# Reshaping a minibinder for SarZ

The target was SarZ, an HTH-type transcriptional regulator from Staphylococcus epidermidis: MYVENSYLSKQLCFLFYVSSKEIIKKYTDYLKEYGLTYTGYIVLMAIEDDEKLNIKKLGERVFLDSGTLTPLLKKLEKKNYVIRTREEQDERNLQISLTERGKDIQNVLSDISQSVFNEFNITQEETQNLVEDLQNFVTKNFDKTVEK

The starting design was a three-helix minibinder of 64 residues: SRLEYLKYKMRKTRDYQVFMNLIYQVLKEFKEDEEYEEIIEELKEIIEEYEERVKKAKERIKEQ

Predicted structure:
Amino acid sequence: MYVENSYLSKQLCFLFYVSSKEIIKKYTDYLKEYGLTYTGYIVLMAIEDDEKLNIKKLGERVFLDSGTLTPLLKKLEKKNYVIRTREEQDERNLQISLTERGKDIQNVLSDISQSVFNEFNITQEETQNLVEDLQNFVTKNFDKTVEK
Amino acid sequence: SRLEYLKYKMRKTRDYQVFMNLIYQVLKEFKEDEEYEEIIEELKEIIEEYEERVKKAKERIKEQ
Repeated sequence: MYVENSYLSKQLCFLFYVSSKEIIKKYTDYLKEYGLTYTGYIVLMAIEDDEKLNIKKLGERVFLDSGTLTPLLKKLEKKNYVIRTREEQDERNLQISLTERGKDIQNVLSDISQSVFNEFNITQEETQNLVEDLQNFVTKNFDKTVEK
Repeated sequence: SRLEYLKYKMRKTRDYQVFMNLIYQVLKEFKEDEEYEEIIEELKEIIEEYEERVKKAKERIKEQ
């Protein structure tokens, strides 16, 4: 039993699985009082101030397809965090932007990452190193906006 | 400039971990800059702005 589990603890895919699952679980606990799932939170936080972007660009930014994004955006719109605006010439070309309430909730939620990471035994230097390595890995392998 | 770019990103971010990574990056990259003490004072101001943004947003959300 232990021999099999000790080998697994060195597999990169298992380390990603545990890390993602346990971190998302912590975020979910803190997001409950705001009525947000982790994915809803990521979509909300990905929209910048004074930005208008279509669903395709938003999906590229958060690594989600439009089939997943549309119901999430409808929920955020119902909470009055985002506005979906049709361009006059094309009803299918929806632009997404934050409301003033959306900007405020983003600032309120900014502390979530602090709360989550305060529960971990990790230094700022270790965090920076992980960000650098993981950002590089994600960009090189999964970011479809990077052609070369 | 590189410093102005990083300060811009600090003022734009809505995530504490991203904000702290940017602070760390400035402290590290500009450690030997002859105006390092002035840079530190600018970072203190940016930190205060960040905290005030969060505080005011919490107050506005609470009123709803």

The site was mostly helical. The binder's third helix lay along target residues R101 to D111, its first loop reached target D49 and S113, and its second helix met target F117, Q124 and Q128. All structures and changes in binding described here were predicted, not measured. Each mutant was built on the working design, the best one so far, and compared with it.

## 1. K12N, R14Y, Y16T, V54Q

Predicted affinity fell, and the binder could not be placed reliably. R14 had formed a salt bridge with target D49, and Y16 had rested against target Q114. Losing that charge and that ring may have mattered, though neither was tested alone.

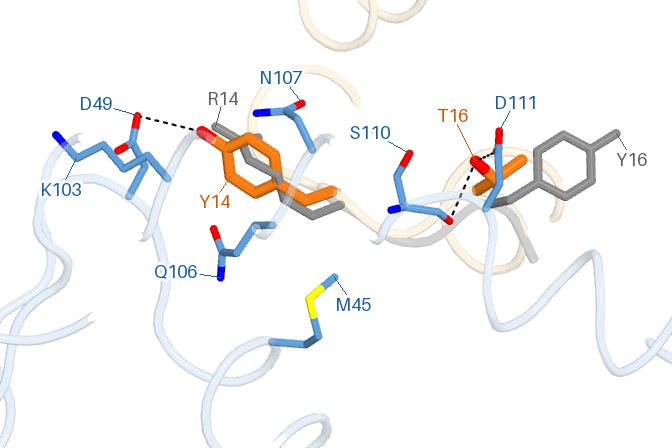
R14Y and Y16T near target D49, Q106 and S110, with old side chains gray, new ones orange and target residues blue. Dashes in these pictures mark polar contacts in a single prediction; some don't hold up in repeat predictions, and the text doesn't count them.

## 2. D15N, Y16W, V54T

This mutant scored level with the working design. Loop position 15 traded a hydrogen bond to target S113 for contact with target M45, and the larger ring of W16 reached target F117. Binder Q17 lost contacts with target S113, perhaps offsetting those gains, while T54 stayed peripheral.

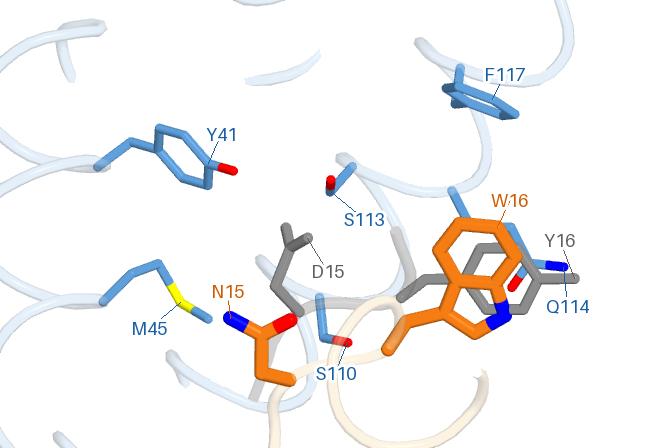
Y16W and D15N beside target M45, S113 and F117.

## 3. Y16W, I40V, V54I

The mutations were predicted to be tolerated, with no net gain. W16 spread over target S110, S113, Q114 and F117, and I54 met target N107 and D111, but binder D15 and Q17 lost hydrogen bonds to target S113. Position 40 lay outside the interface.

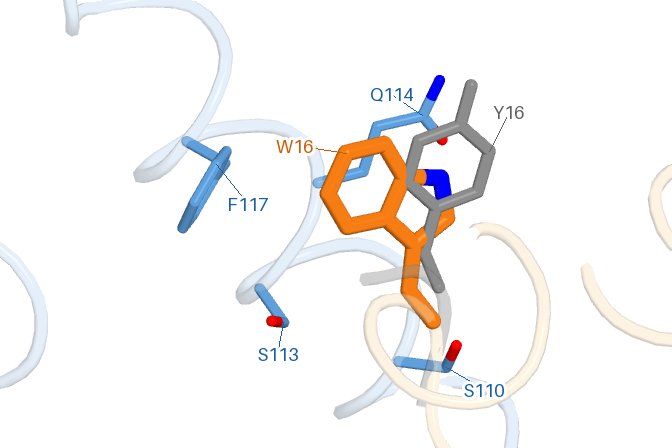
Y16W with target S110, S113, Q114 and F117.

## 4. D15N, Y16W, D33S

Predicted affinity rose sharply, and this became the working design. N15 settled against target M45, while W16 covered target S110, S113 and Q114 and kept a backbone hydrogen bond to S110. A neutral amide may suit a methionine neighbor, and tryptophan offers a broad face to a helix.

Yet mutant 2 had both mutations without benefit. It also carried V54T and lacked D33S, a loop change away from the target, so either difference could have been decisive.

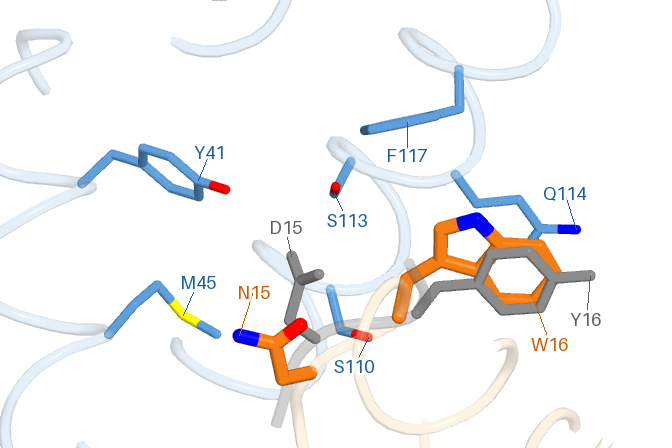
Y16W and D15N near target M45, S110 and Q114.

## 5. K9E, N15D, W16Y, E48K

The modelled interaction got weaker. Restoring D15 and Y16 brought hydrogen bonds to target S113 but gave up contact with target M45 and some of the ring's coverage, suggesting that surface fit was worth more here. Binder positions 9 and 48 made no lasting target contact, though their charge reversals may have contributed.

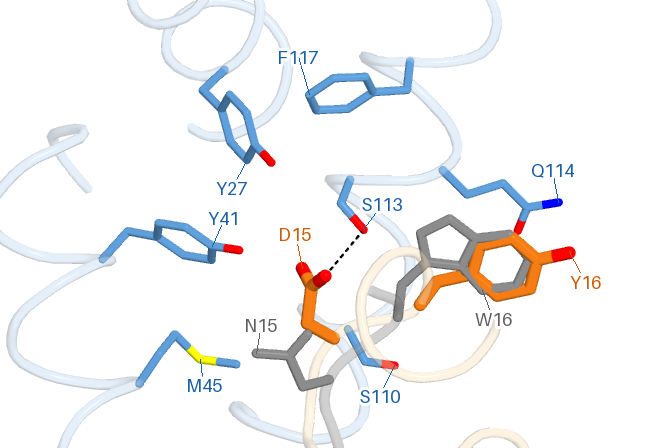
W16Y and N15D beside target M45, S113 and Q114.

## 6. N15D, V54I

The pair scored below the working design. D15 still touched target M45, and I54 added contact with target N107, so lost contacts do not explain it. One possibility is the cost of shielding a charged aspartate from water.

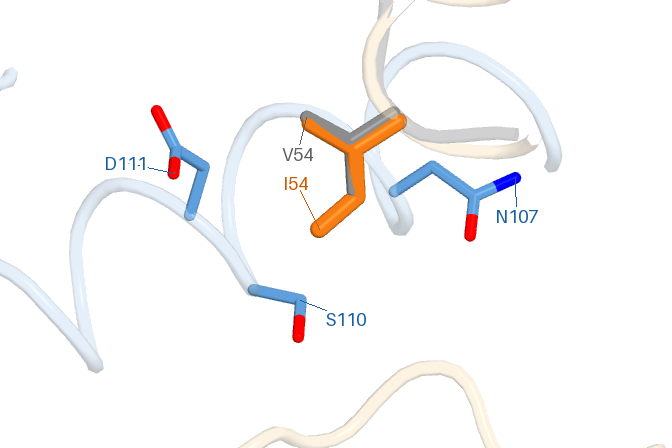
V54I facing target N107, S110 and D111.

## 7. R14W, Y24N, A57Y, Q64E

These were predicted to be severely damaging, and no dependable complex emerged. Tryptophan could not replace R14's salt bridge to target D49, and N24 lacked the ring that had covered target Q124, E125 and Q128. Tyrosine may also have been too bulky where A57 met target D104 and N107.

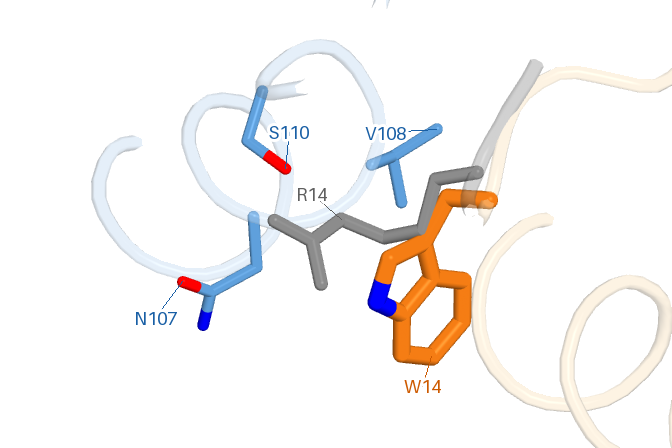
R14W near target N107, V108 and S110, with the old binder laid onto the new pose.

## 8. W16Y, K31A, K58I

Predicted affinity held steady. Y16 covered the same target residues as tryptophan, plus F117. I58 gave up a salt bridge to target D111 but reached the hydrophobic target V108, possibly an even trade. Position 31 stayed clear of the target.

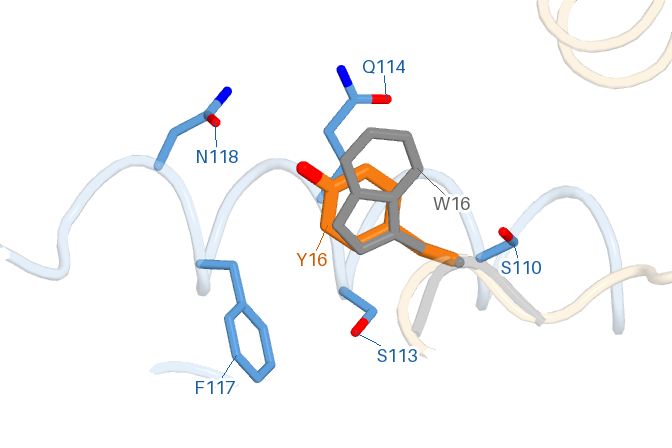
W16Y against target S110, S113, Q114 and F117.

## 9. K7L, E42I

The modelled interaction was essentially unchanged. Both mutations replaced charged side chains with hydrophobic ones, in the first and third helices, and neither position engaged the target before or after.

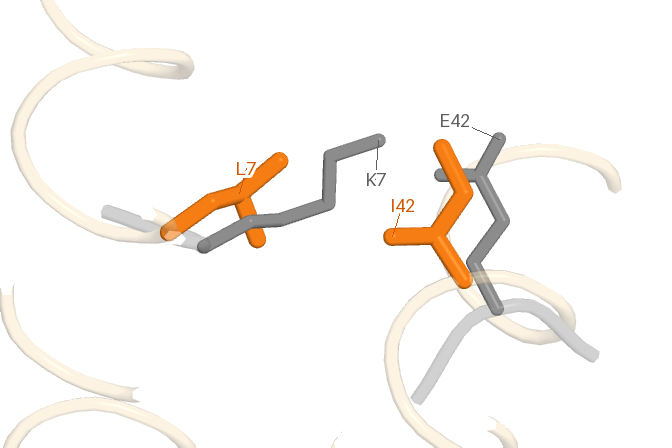
K7L and E42I, with no target residue close enough to draw.

## 10. W16M, Q17V, Y50R

Predicted affinity dropped steeply, leaving the binder's placement uncertain. The mutant removed W16's ring, the Q17 amide beside target S113, and the Y50 side chain that had hydrogen-bonded to target S110. All three served one patch, which probably could not absorb so much change.

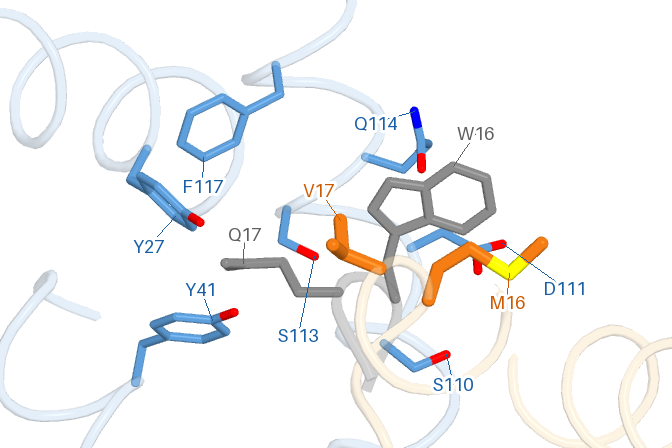
W16M and Q17V near target Y27, S110, S113 and F117.

## 11. M20A, E37P

This pair was predicted to be advantageous and was carried forward. Position 20 only grazed target Q124 with either side chain, but binder Q17 gained a hydrogen bond to target Y27, and binder N21 met target Q128. Alanine may have let the second helix settle, or P37, outside the interface, may have steadied the start of the third.

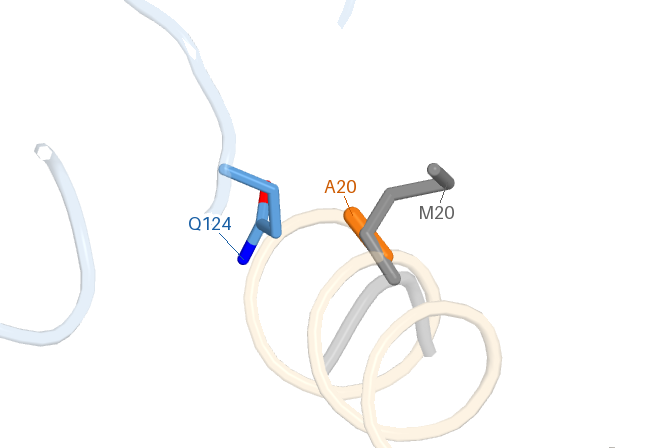
M20A next to target Q124.

## 12. A20M, E32D, I40V, V54T

The mutant scored far below the working design. The new contacts with target Y27 and Q128 disappeared, as did W16's contact with target S113. That fits a preference for alanine at 20, without isolating it. T54 still touched target D111, and positions 32 and 40 remained off the interface.

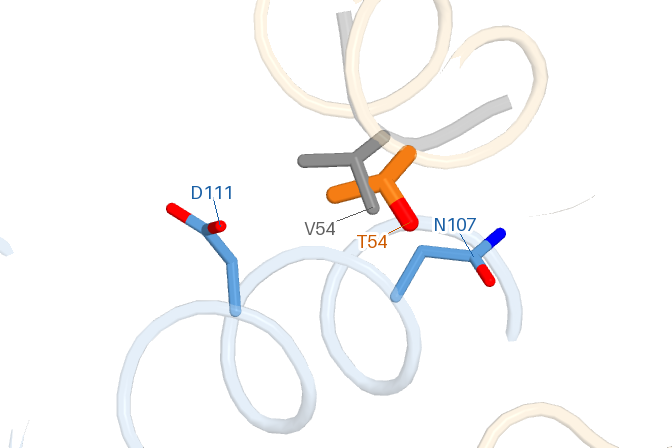
V54T beside target N107 and D111.

## 13. K9E, M10A

Predicted affinity stayed about the same. Neither first-helix position had a lasting target contact. Binder Q17 lost its hydrogen bond to target Y27, while binder Q64 gained a backbone hydrogen bond to target R101.

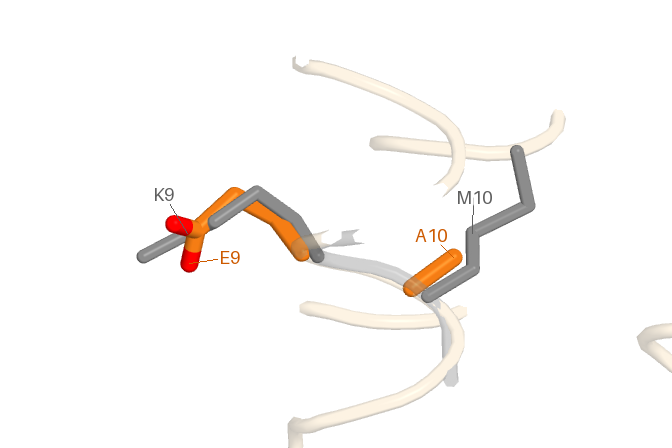
K9E and M10A, with no target residue within drawing range.

## 14. R14N, W16T

The modelled interaction became much weaker, with no trustworthy arrangement of the two proteins. R14 had bridged to target D49 and lain along target K103, Q106 and N107, while W16 covered the next stretch of that helix. Two short polar side chains probably could not span this surface.

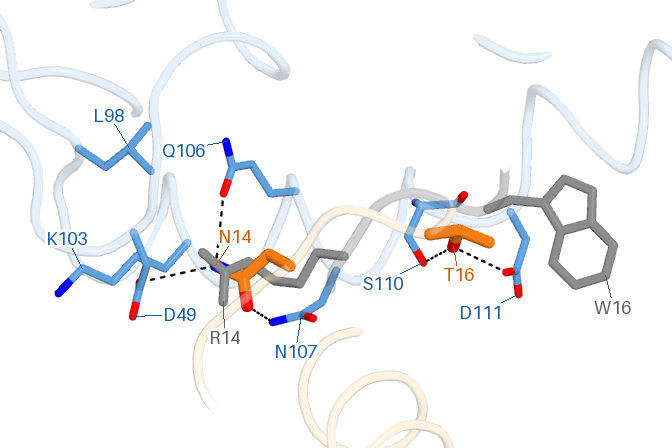
R14N and W16T near target D49, K103, Q106 and S110.

## 15. A20M, K58I

Together these were predicted to be damaging. I58 lost the salt bridge to target D111 and only brushed its surroundings. As in mutant 12, methionine's return coincided with binder Q17 losing target Y27 and binder W16 losing target S113, again hinting that a small residue suited position 20.

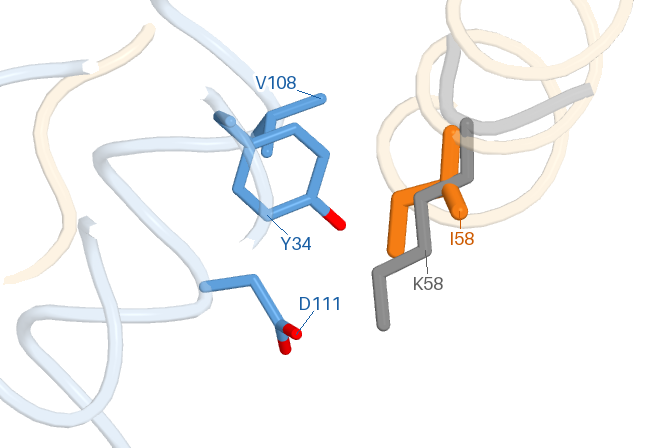
K58I among target Y34, V108 and D111.

## 16. N15H, W16P, Q17L, R60N

Predicted affinity fell a long way, and the binder shifted. H15, P16 and L17 all gathered at target M45, and R14 switched its salt bridge from target D49 to target E100. N60 hydrogen-bonded to target D104 but could not pair with its charge. The new contacts apparently did not make up for the old.

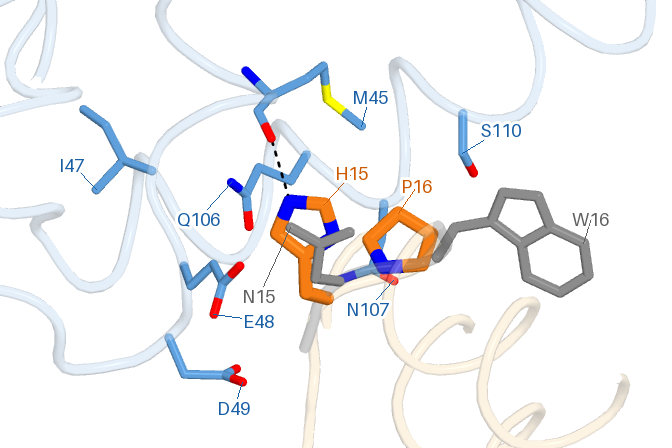
W16P and N15H near target M45, D49 and S110, with the old binder superimposed on the new pose.

## 17. W16Y, K58I

This mutant scored well below the working design and could not be positioned with confidence. It lacked both tryptophan's broad ring and the salt bridge to target D111. The same mutations had been tolerated in mutant 8, alongside K31A and before M20A and E37P; the contacts do not explain the difference.

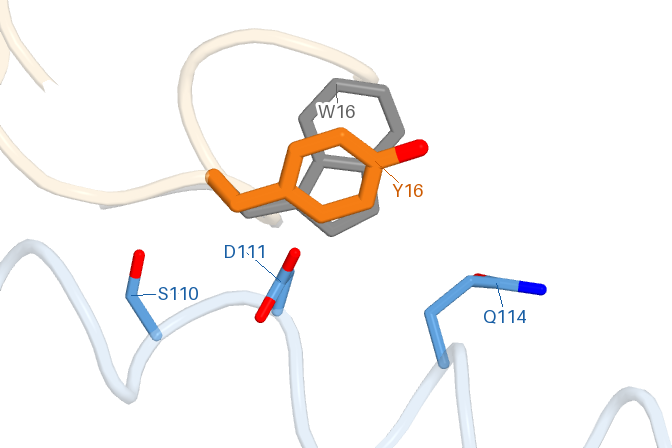
W16Y near target S110, D111 and Q114, with the old binder overlaid on the new pose.

## 18. M10A, Q25L, F30G, E63K

The modelled interaction got stronger, and all four mutations joined the working design. None of these positions held a steady target contact, and binder Y24 even lost touch with target Q128. An indirect effect on the binder's fold is possible, but the interface offered no explanation.

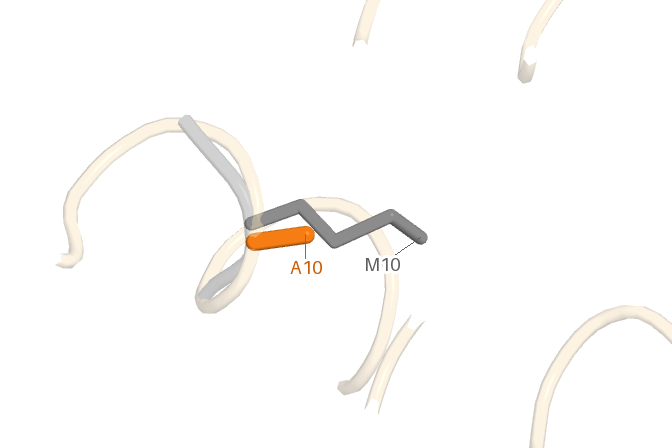
M10A, with no target residue near enough to show.

## 19. W16Y, Y50F, K58I, I61V

Predicted affinity plunged, and no reliable binding arrangement remained. Beyond repeating the changes of mutant 17, this removed the hydroxyl from Y50, a hydrogen-bond partner of target S110. It also shortened I61, which had nestled among target Y34, R101, D104 and I105.

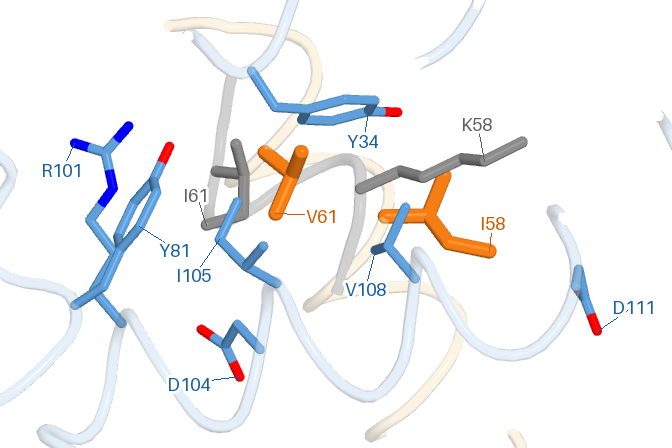
I61V and K58I near target Y34, I105, V108 and D111.

## What SarZ wants from a binder

The best design was mutant 18, with predicted binding far stronger than at the start and a confidently modelled interface. It carried M10A, D15N, Y16W, M20A, Q25L, F30G, D33S, E37P and E63K.

Final sequence: SRLEYLKYKARKTRNWQVFANLIYLVLKEGKESEEYPEIIEELKEIIEEYEERVKKAKERIKKQ

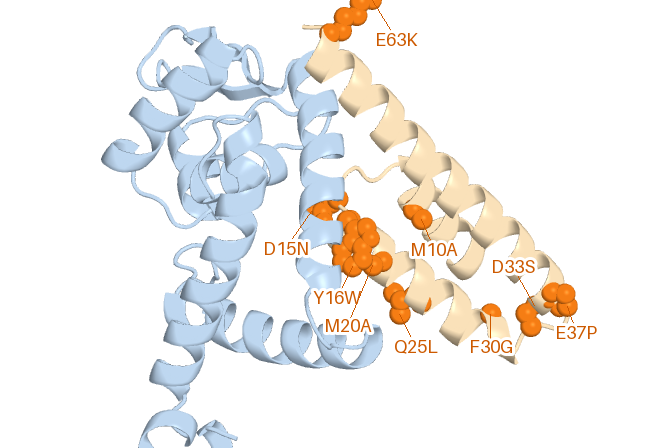
The final complex, with the target pale blue, the binder pale orange and side chains that differ from the start as orange spheres.

Around the binder's first loop, the predictions favor a long, positive R14 for target D49, a neutral N15 against target M45, a broad aromatic W16 over target S110 to F117, and a polar Q17 for target Y27 and S113. Along the second helix they favor a small A20, with N21 and Y24 meeting target Q124 to Q128.

On the third helix, the favored design keeps Y50's hydrogen bond to target S110, a small A57, positive K58 and R60 opposite target D111 and D104, and a hydrophobic I61 beside target Y34 and I105.

The predictions argue against replacing R14, putting a nonaromatic residue at 16, or restoring D15 or M20. Because mutations always came in groups, these preferences are inferences, and a change tolerated in one design may be costly in the next.